Student: What is the target?

Tutor: It is a HEPN domain-containing protein from Psychrobacter, and the sequence here may cover just one domain of it.

Student: The target sequence is: MSVSNSDLEGAAARLFPQPEMIIDEATQRACVNRKYYITYHCLLSIIEEHFPSYDMSNEGMFGNTGSHNRVYLVFDDIYKNTKCKNAQRLSIKFTNFLSKRHKADYALNEDFSEFDYKQALKFAIDIPELADNIAEVQKQKAI

The starting binder, a nanobody numbered sequentially along its chain, is: DVQLVESGGGLVQPGGSLRLSCAASESYFSKLPWAWYRQGPGEQRELVAVIFPSDSTLYADSVKGRFTISRDNAKNMVYLLMSNLRPEDTAVYYCNRFEGGPWGQGTQVTVSS

This is the structural model for those sequences.
Amino acid sequence: MSVSNSDLEGAAARLFPQPEMIIDEATQRACVNRKYYITYHCLLSIIEEHFPSYDMSNEGMFGNTGSHNRVYLVFDDIYKNTKCKNAQRLSIKFTNFLSKRHKADYALNEDFSEFDYKQALKFAIDIPELADNIAEVQKQKAI
Amino acid sequence: DVQLVESGGGLVQPGGSLRLSCAASESYFSKLPWAWYRQGPGEQRELVAVIFPSDSTLYADSVKGRFTISRDNAKNMVYLLMSNLRPEDTAVYYCNRFEGGPWGQGTQVTVSS
């Protein structure tokens, strides 16, 4: 591994030190892209470390649905099996963030609104917090 | 191959309602998220609603409170109940697995102004 999740966080912080102050739409779209991928890799690490029974390959229980899609499917399944509300919230928020990132990356003929941007920034904060809470609960079960 | 047949579209007045149906030939139907997308004239296809295997749901902000996604795992059917329709809801509506393909023919919804 040539870079860590922490390295990616540091790079984004240097590129976008005050994301709430960005008003240029193209810059906002780039910021959403980087924050999304940091969040995605954070969630992959949590799944690998705390929920290793989930096979994230095309051969796992979710099949060939795409690597990003399998992330929210894992947390949806955790909710289905345990009724952990934080897992449900995470699955829904990450699905929405994935949709915002797709809009930011590919929907160049559509307006990426201040509402879209503020929501994406909030997801980048909320999702890791939910993930940490879920991981902490899972650690207690292992003890 | 997944085959998708959307139906239930039509012409409706503003404030009206429609219920869209989607028949999916998918052996993993109950284990996948299902979604409705729409594509207006000259626009890119956009996500409208998702239903997860847990029955959790997600809606685009523009339709929240007006549209309801549901499914019937026994019949491999996905539904979209649309109420309080507006002219900007005019589009071809498609169902699919979330982030999947291929696509069906879609069903046209036209809300006259």

Which site are we looking at?

Tutor: A mostly helical surface, including the target's stretches from Asn69 to Lys80 and Gln88 to His102, with neighboring loops. All structures and binding effects here are computational predictions rather than experimental measurements.

Student: The first variant is P33Y, in the binder's CDR1. What does Pro33 touch?

Tutor: The starting design has no reliable placement on the target, so its contacts are unknown. Predicted binding is reduced with tyrosine. The variant also lacks a dependable pose, leaving the cause unclear.

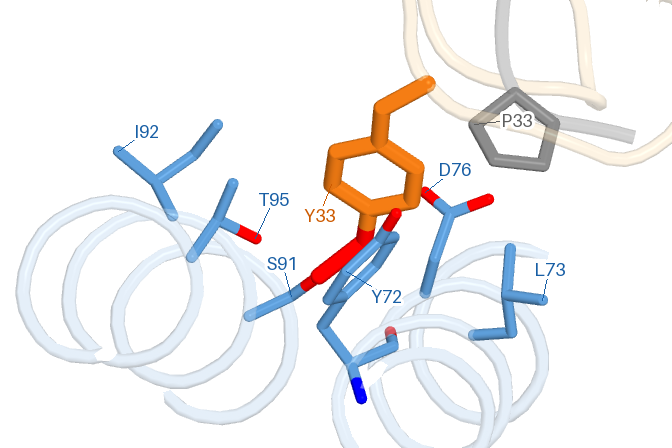
P33Y near target Tyr72, Leu73 and Thr95, with the old side chain gray, the new one orange and target residues blue. The close-ups each come from a single predicted structure, whose polar contacts are dashed; the text counts only contacts that most of the models share.

Student: What about L32K in CDR1 together with F52Y in CDR2?

Tutor: Neither old residue has known partners, and the pair reduces predicted binding. It adds a charge and a hydroxyl to hydrophobic positions, but without a trustworthy pose neither can be blamed.

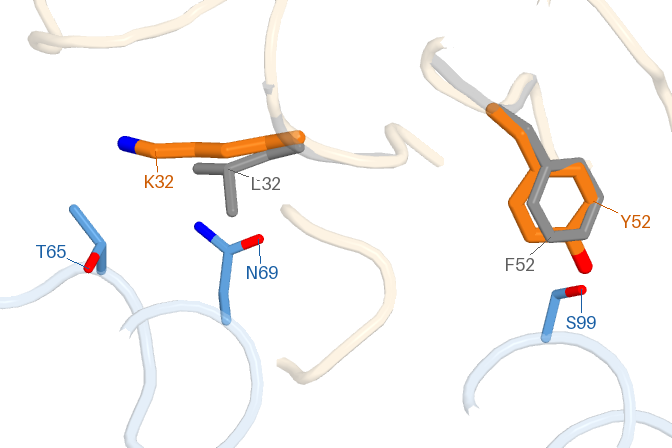
F52Y and L32K with target Thr65, Asn69 and Ser99, the old binder overlaid on the new pose.

Student: And S56K, in CDR2?

Tutor: Ser56 has no assignable contacts in the starting design. With a long, positive lysine there, predicted binding is reduced, and the placement remains too uncertain to say why.

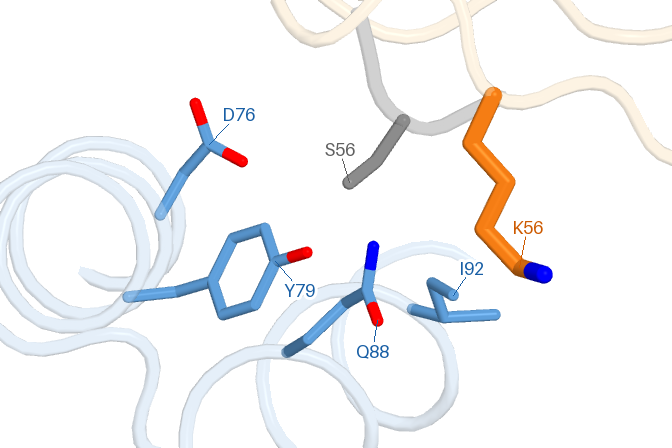
S56K with target Asp76, Tyr79, Gln88 and Ile92.

Student: Suppose we combine P33N with T57Y in CDR2.

Tutor: The partners of Pro33 and Thr57 are likewise unknown. Predicted binding is reduced, with no credible interface emerging. Both variants that replace Pro33 fare worse, so its rigid ring may help shape CDR1, though this one doesn't isolate it.

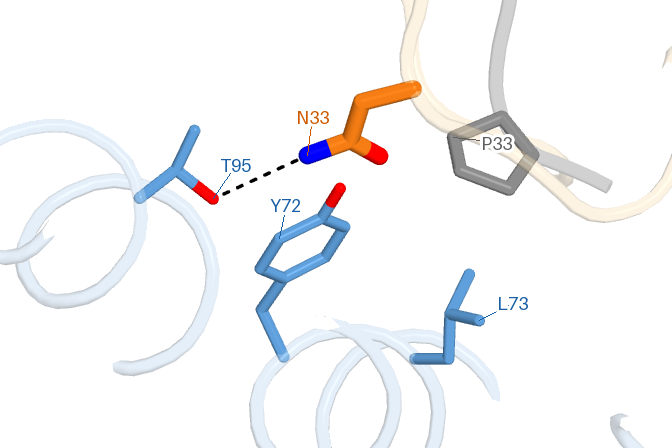
P33N with target Tyr72, Leu73 and Thr95.

Student: How does L58K, also in CDR2, do?

Tutor: Leu58 can't be placed against the target either. Trading its hydrophobic side chain for a charged one reduces predicted binding. No dependable contacts explain this, and the starting design remains the current lead.

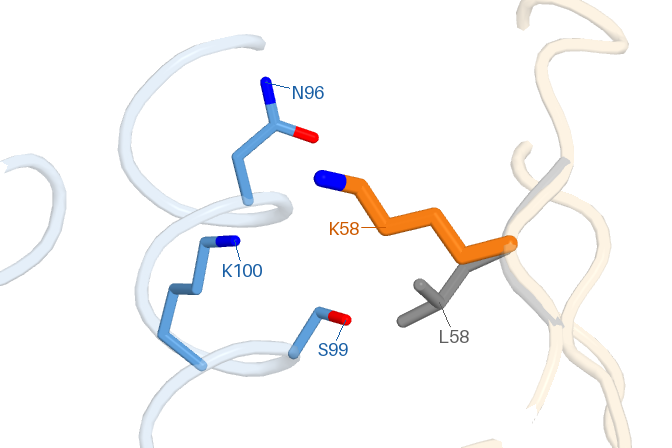
L58K with target Asn96, Ser99 and Lys100, the old binder overlaid on the new pose.

Student: Next come K31R in CDR1 and E99M in CDR3.

Tutor: Neither Lys31 nor Glu99 has established contacts. Predicted binding is improved, and the binder now takes a defined position. Its Met99 rests against target His102, while its Arg31 grazes target Met61 and Leu73. A flexible, uncharged methionine may suit the histidine ring better than glutamate, but the credit can't be divided. Both substitutions carry forward in the current lead.

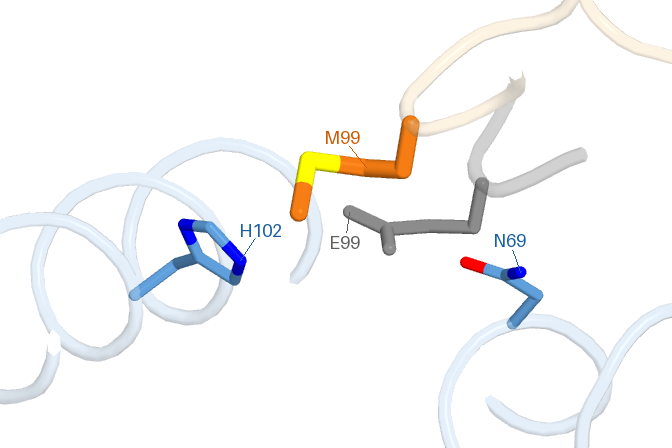
E99M with target Asn69 and His102.

Student: From there, what happens with L32N and S56M?

Tutor: The binder's Leu32 lies against target Thr65, and its Ser56 hydrogen-bonds to target Gln88. Predicted binding is greatly reduced, and the pose becomes unreliable. Methionine lacks serine's hydroxyl and asparagine lacks leucine's hydrophobic surface, so either could be responsible.

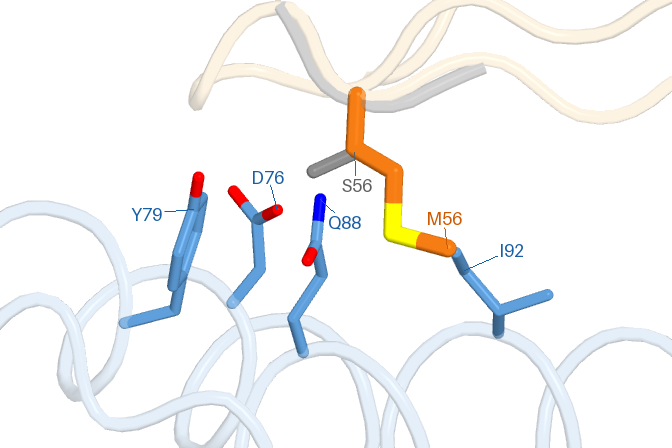
S56M with target Asp76, Tyr79, Gln88 and Ile92, the variant overlaid on the earlier pose.

Student: What about R31G with P53V, in CDR2?

Tutor: Arg31 only brushes the target's Met61 and Leu73, while Pro53 sits against that same Leu73. Together the substitutions sharply reduce predicted binding and leave no clear placement. Adding a glycine and removing a proline both free the backbone, so the loops may hold their shape less well.

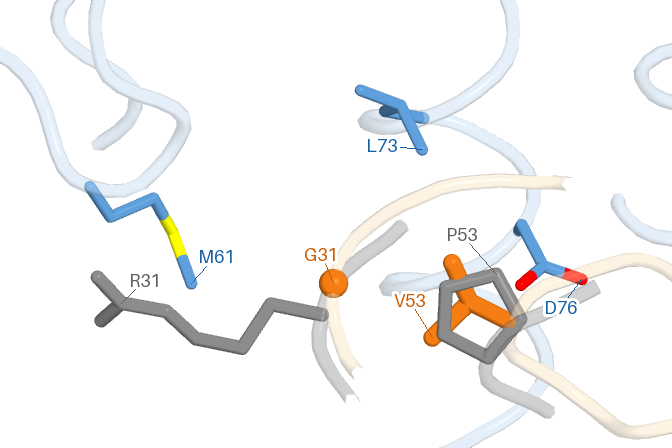
P53V and R31G with target Met61, Leu73 and Asp76.

Student: And F52L on its own?

Tutor: The binder's Phe52 contacts target Tyr72, Asp76, Ile92 and Thr95. With leucine, predicted binding is greatly improved. Leu52 keeps Tyr72 and Asp76 and meets Ser91 in place of Ile92 and Thr95.

Other binder residues settle in too: Ser56 against target Ile92, Leu58 against Thr95, and framework Asp61 against Phe115, although Leu32 eases away from Thr65. A smaller side chain that is still hydrophobic probably lets CDR2 seat more snugly on the helices. This variant becomes the current lead.

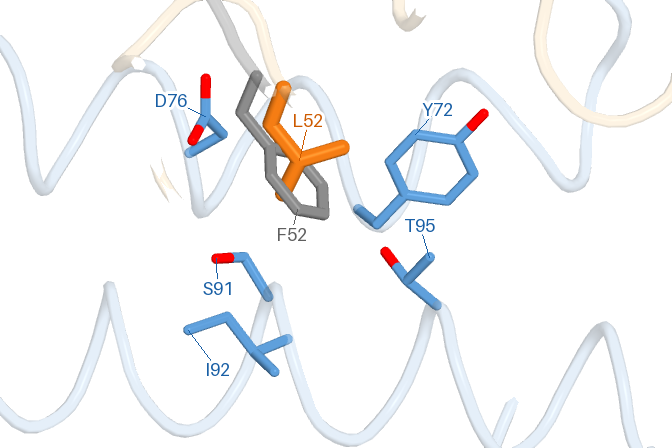
F52L with target Tyr72, Asp76, Ser91, Ile92 and Thr95.

Student: What does L52Q do at that same position?

Tutor: Leu52 is nestled among target Tyr72, Asp76 and Ser91. Glutamine greatly reduces predicted binding, and the binder loses its defined position. The two are similar in size, so polarity is the likelier problem: an enclosed amide needs well-placed hydrogen-bond partners to make up for the water it sheds.

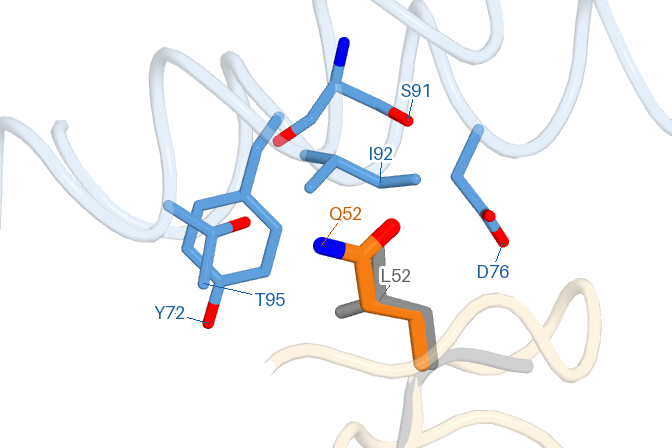
L52Q with target Tyr72, Asp76, Ser91, Ile92 and Thr95, the variant overlaid on the earlier pose.

Student: How about L32I together with F98W, in CDR3?

Tutor: Leu32 now just skims target Thr65, and Phe98 lies against target Tyr72, Thr95 and Ser99. Predicted binding is strongly reduced. Both new residues keep those partners, but the binder's Leu58 loses its contact with Thr95. The larger tryptophan might nudge the binder aside, or isoleucine might alter CDR1. The contacts don't fully explain so large a drop.

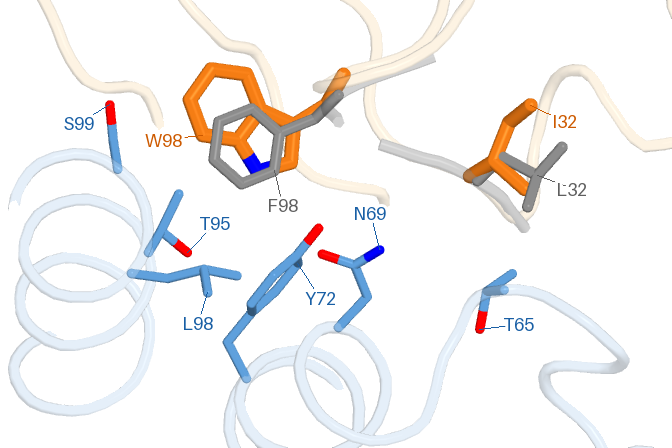
F98W and L32I with target Thr65, Asn69, Tyr72, Thr95, Leu98 and Ser99.

Student: What if we make S56R?

Tutor: In the current lead, Ser56 hydrogen-bonds to target Gln88 and sits against Ile92. Arginine leaves predicted binding much reduced, with no dependable pose. A long, charged side chain probably can't fit where serine makes its short-range bond.

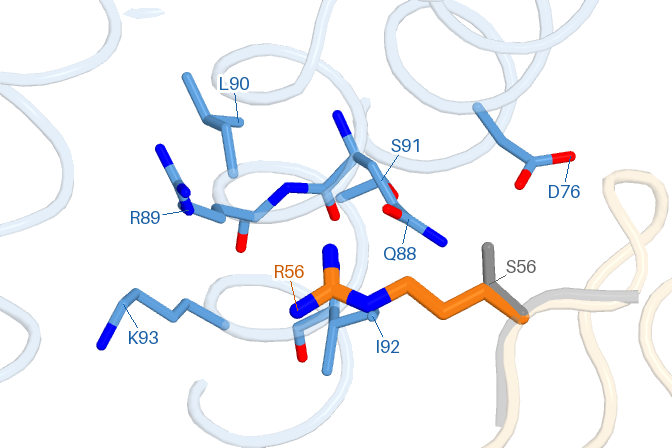
S56R with target Asp76, Gln88, Arg89, Ser91 and Ile92, the variant overlaid on the earlier pose.

Student: And S56H?

Tutor: It replaces the same serine beside target Gln88 and Ile92. Here too predicted binding is greatly reduced and the placement turns uncertain. Histidine can form hydrogen bonds and is usually uncharged, which suggests that size and geometry matter here beyond charge.

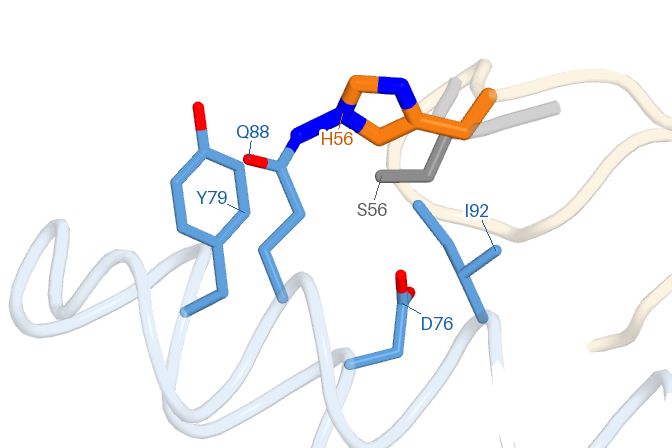
S56H with target Asp76, Tyr79, Gln88 and Ile92.

Student: Then S56Q paired with T57W?

Tutor: Ser56 holds its bond to target Gln88 and its contact with Ile92, which Thr57 only grazes. The result is heavily reduced predicted binding, without a reliable interface. Both replacements are larger, so crowding near Ile92 is plausible, though their effects can't be separated.

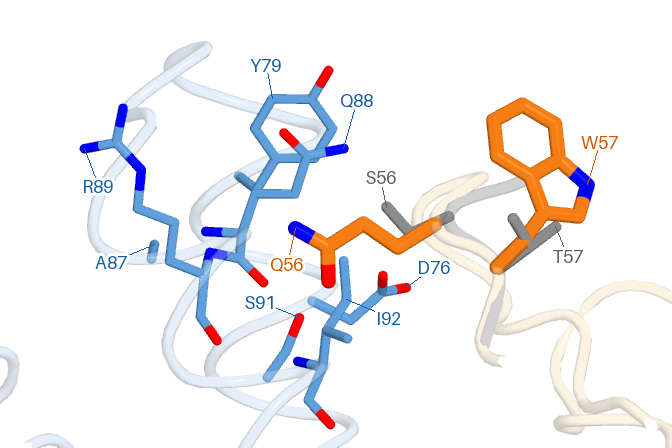
S56Q and T57W with target Asp76, Tyr79, Gln88, Ser91 and Ile92, the variant overlaid on the earlier pose.

Student: What comes of L52Y with P53S?

Tutor: Leu52 meets target Tyr72, Asp76 and Ser91, and Pro53 meets Leu73. Predicted binding is greatly reduced, and no convincing pose remains. Tyrosine restores aromatic bulk where leucine does better than phenylalanine, while serine removes proline's rigidity. Either could unseat CDR2.

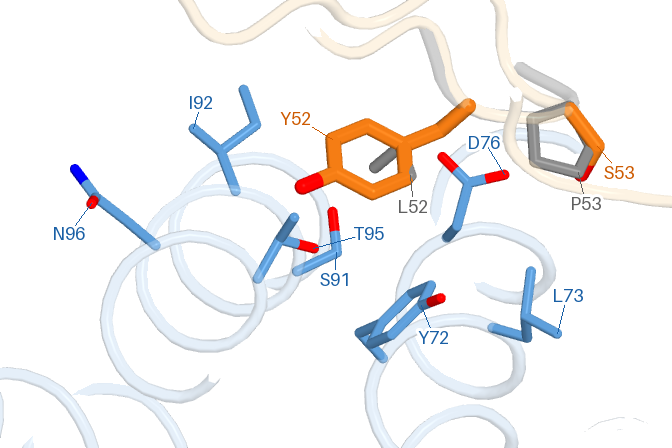
L52Y and P53S with target Tyr72, Leu73, Asp76, Ser91 and Ile92, the variant overlaid on the earlier pose.

Student: How do R31K and S56T fare together?

Tutor: Arg31 lightly touches target Met61 and Leu73, and Ser56 engages Gln88 and Ile92. Predicted binding is reduced, though the pose survives. Lys31 makes the same light contacts. Thr56 keeps the hydrogen bond and the Ile92 contact, and also presses against Gln88.

Meanwhile the binder's Leu52 shifts from target Ser91 to Ile92, and its Leu58 leaves Thr95. Threonine's extra methyl may displace CDR2 a little, but a contribution from lysine can't be excluded.

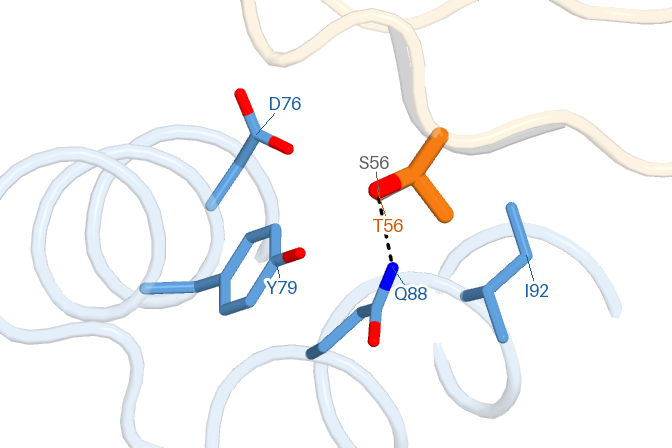
S56T with target Asp76, Tyr79, Gln88 and Ile92.

Student: What about L52R?

Tutor: Leu52's neighbors on the target are again Tyr72, Ser91 and the acidic Asp76. With arginine, predicted binding is sharply reduced and the binder can't be placed reliably. One might expect a salt bridge to Asp76, but arginine is probably too long and too polar for a spot that favors compact hydrophobic packing.

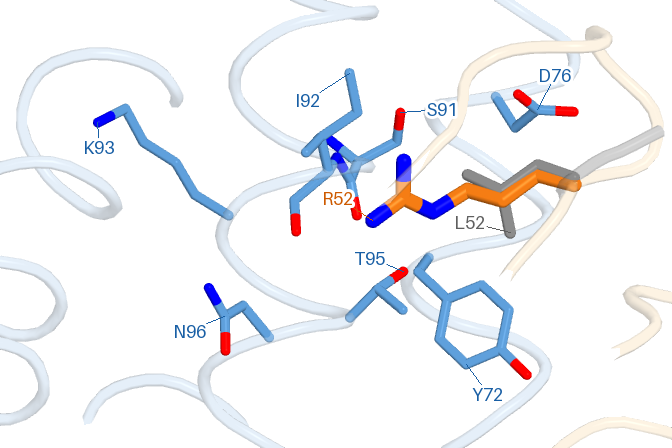
L52R with target Tyr72, Asp76, Ser91, Ile92 and Thr95, the variant overlaid on the earlier pose.

Student: And P53S alone?

Tutor: Pro53 rests on target Leu73. Serine greatly reduces predicted binding and leaves the pose in doubt. This substitution is thus enough for a large loss, so the earlier pairing says little about Tyr52. The variant with hydrophobic valine here also fares badly, albeit alongside R31G, which suggests that proline's backbone constraint matters as well as its contact.

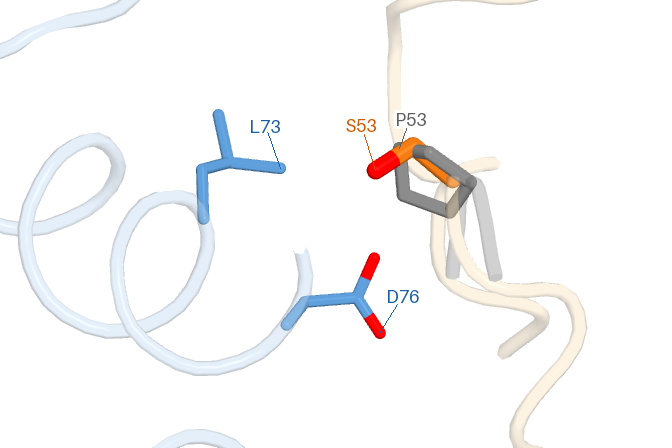
P53S with target Leu73 and Asp76, the variant overlaid on the earlier pose.

Student: Which design comes out best overall?

Tutor: The one carrying K31R, E99M and F52L. Its predicted binding is greatly improved over the start, although the modelled interface is only moderately confident.

Its sequence is: DVQLVESGGGLVQPGGSLRLSCAASESYFSRLPWAWYRQGPGEQRELVAVILPSDSTLYADSVKGRFTISRDNAKNMVYLLMSNLRPEDTAVYYCNRFMGGPWGQGTQVTVSS

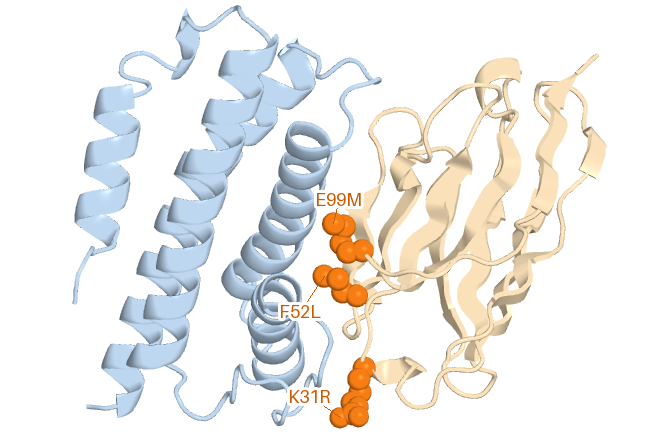
The final complex, with the target pale blue, the binder pale orange and side chains that differ from the start as orange spheres.

Student: So what does this target want from a binder?

Tutor: The predictions favor a close-fitting CDR2 against its helices. That means a compact hydrophobic leucine at binder position 52, beside target Tyr72 and Asp76, proline at 53 against Leu73, and a small serine at 56 hydrogen-bonding to Gln88. The binder's Ser54, never varied, hydrogen-bonds to Asp76 through both backbone and side chain and touches Tyr79. Its Leu58 covers Ile92, Thr95 and Asn96.

Outside CDR2, the binder's Pro33 and Phe98 both meet target Tyr72, with Phe98 also reaching Thr95 and Ser99, and Met99 lies against His102. Met99 and Arg31 are favored as a pair. Framework Gln44 and Asp61 add contacts with target Glu110 and Phe115.

The predictions argue against polar, charged or aromatic residues at 52, replacing Pro53, and anything larger than serine at 56. Tryptophan at 98 is suspect too, though it appears only alongside another substitution. Overall, they favor side chains that let the loops sit close over bigger ones that could reach further.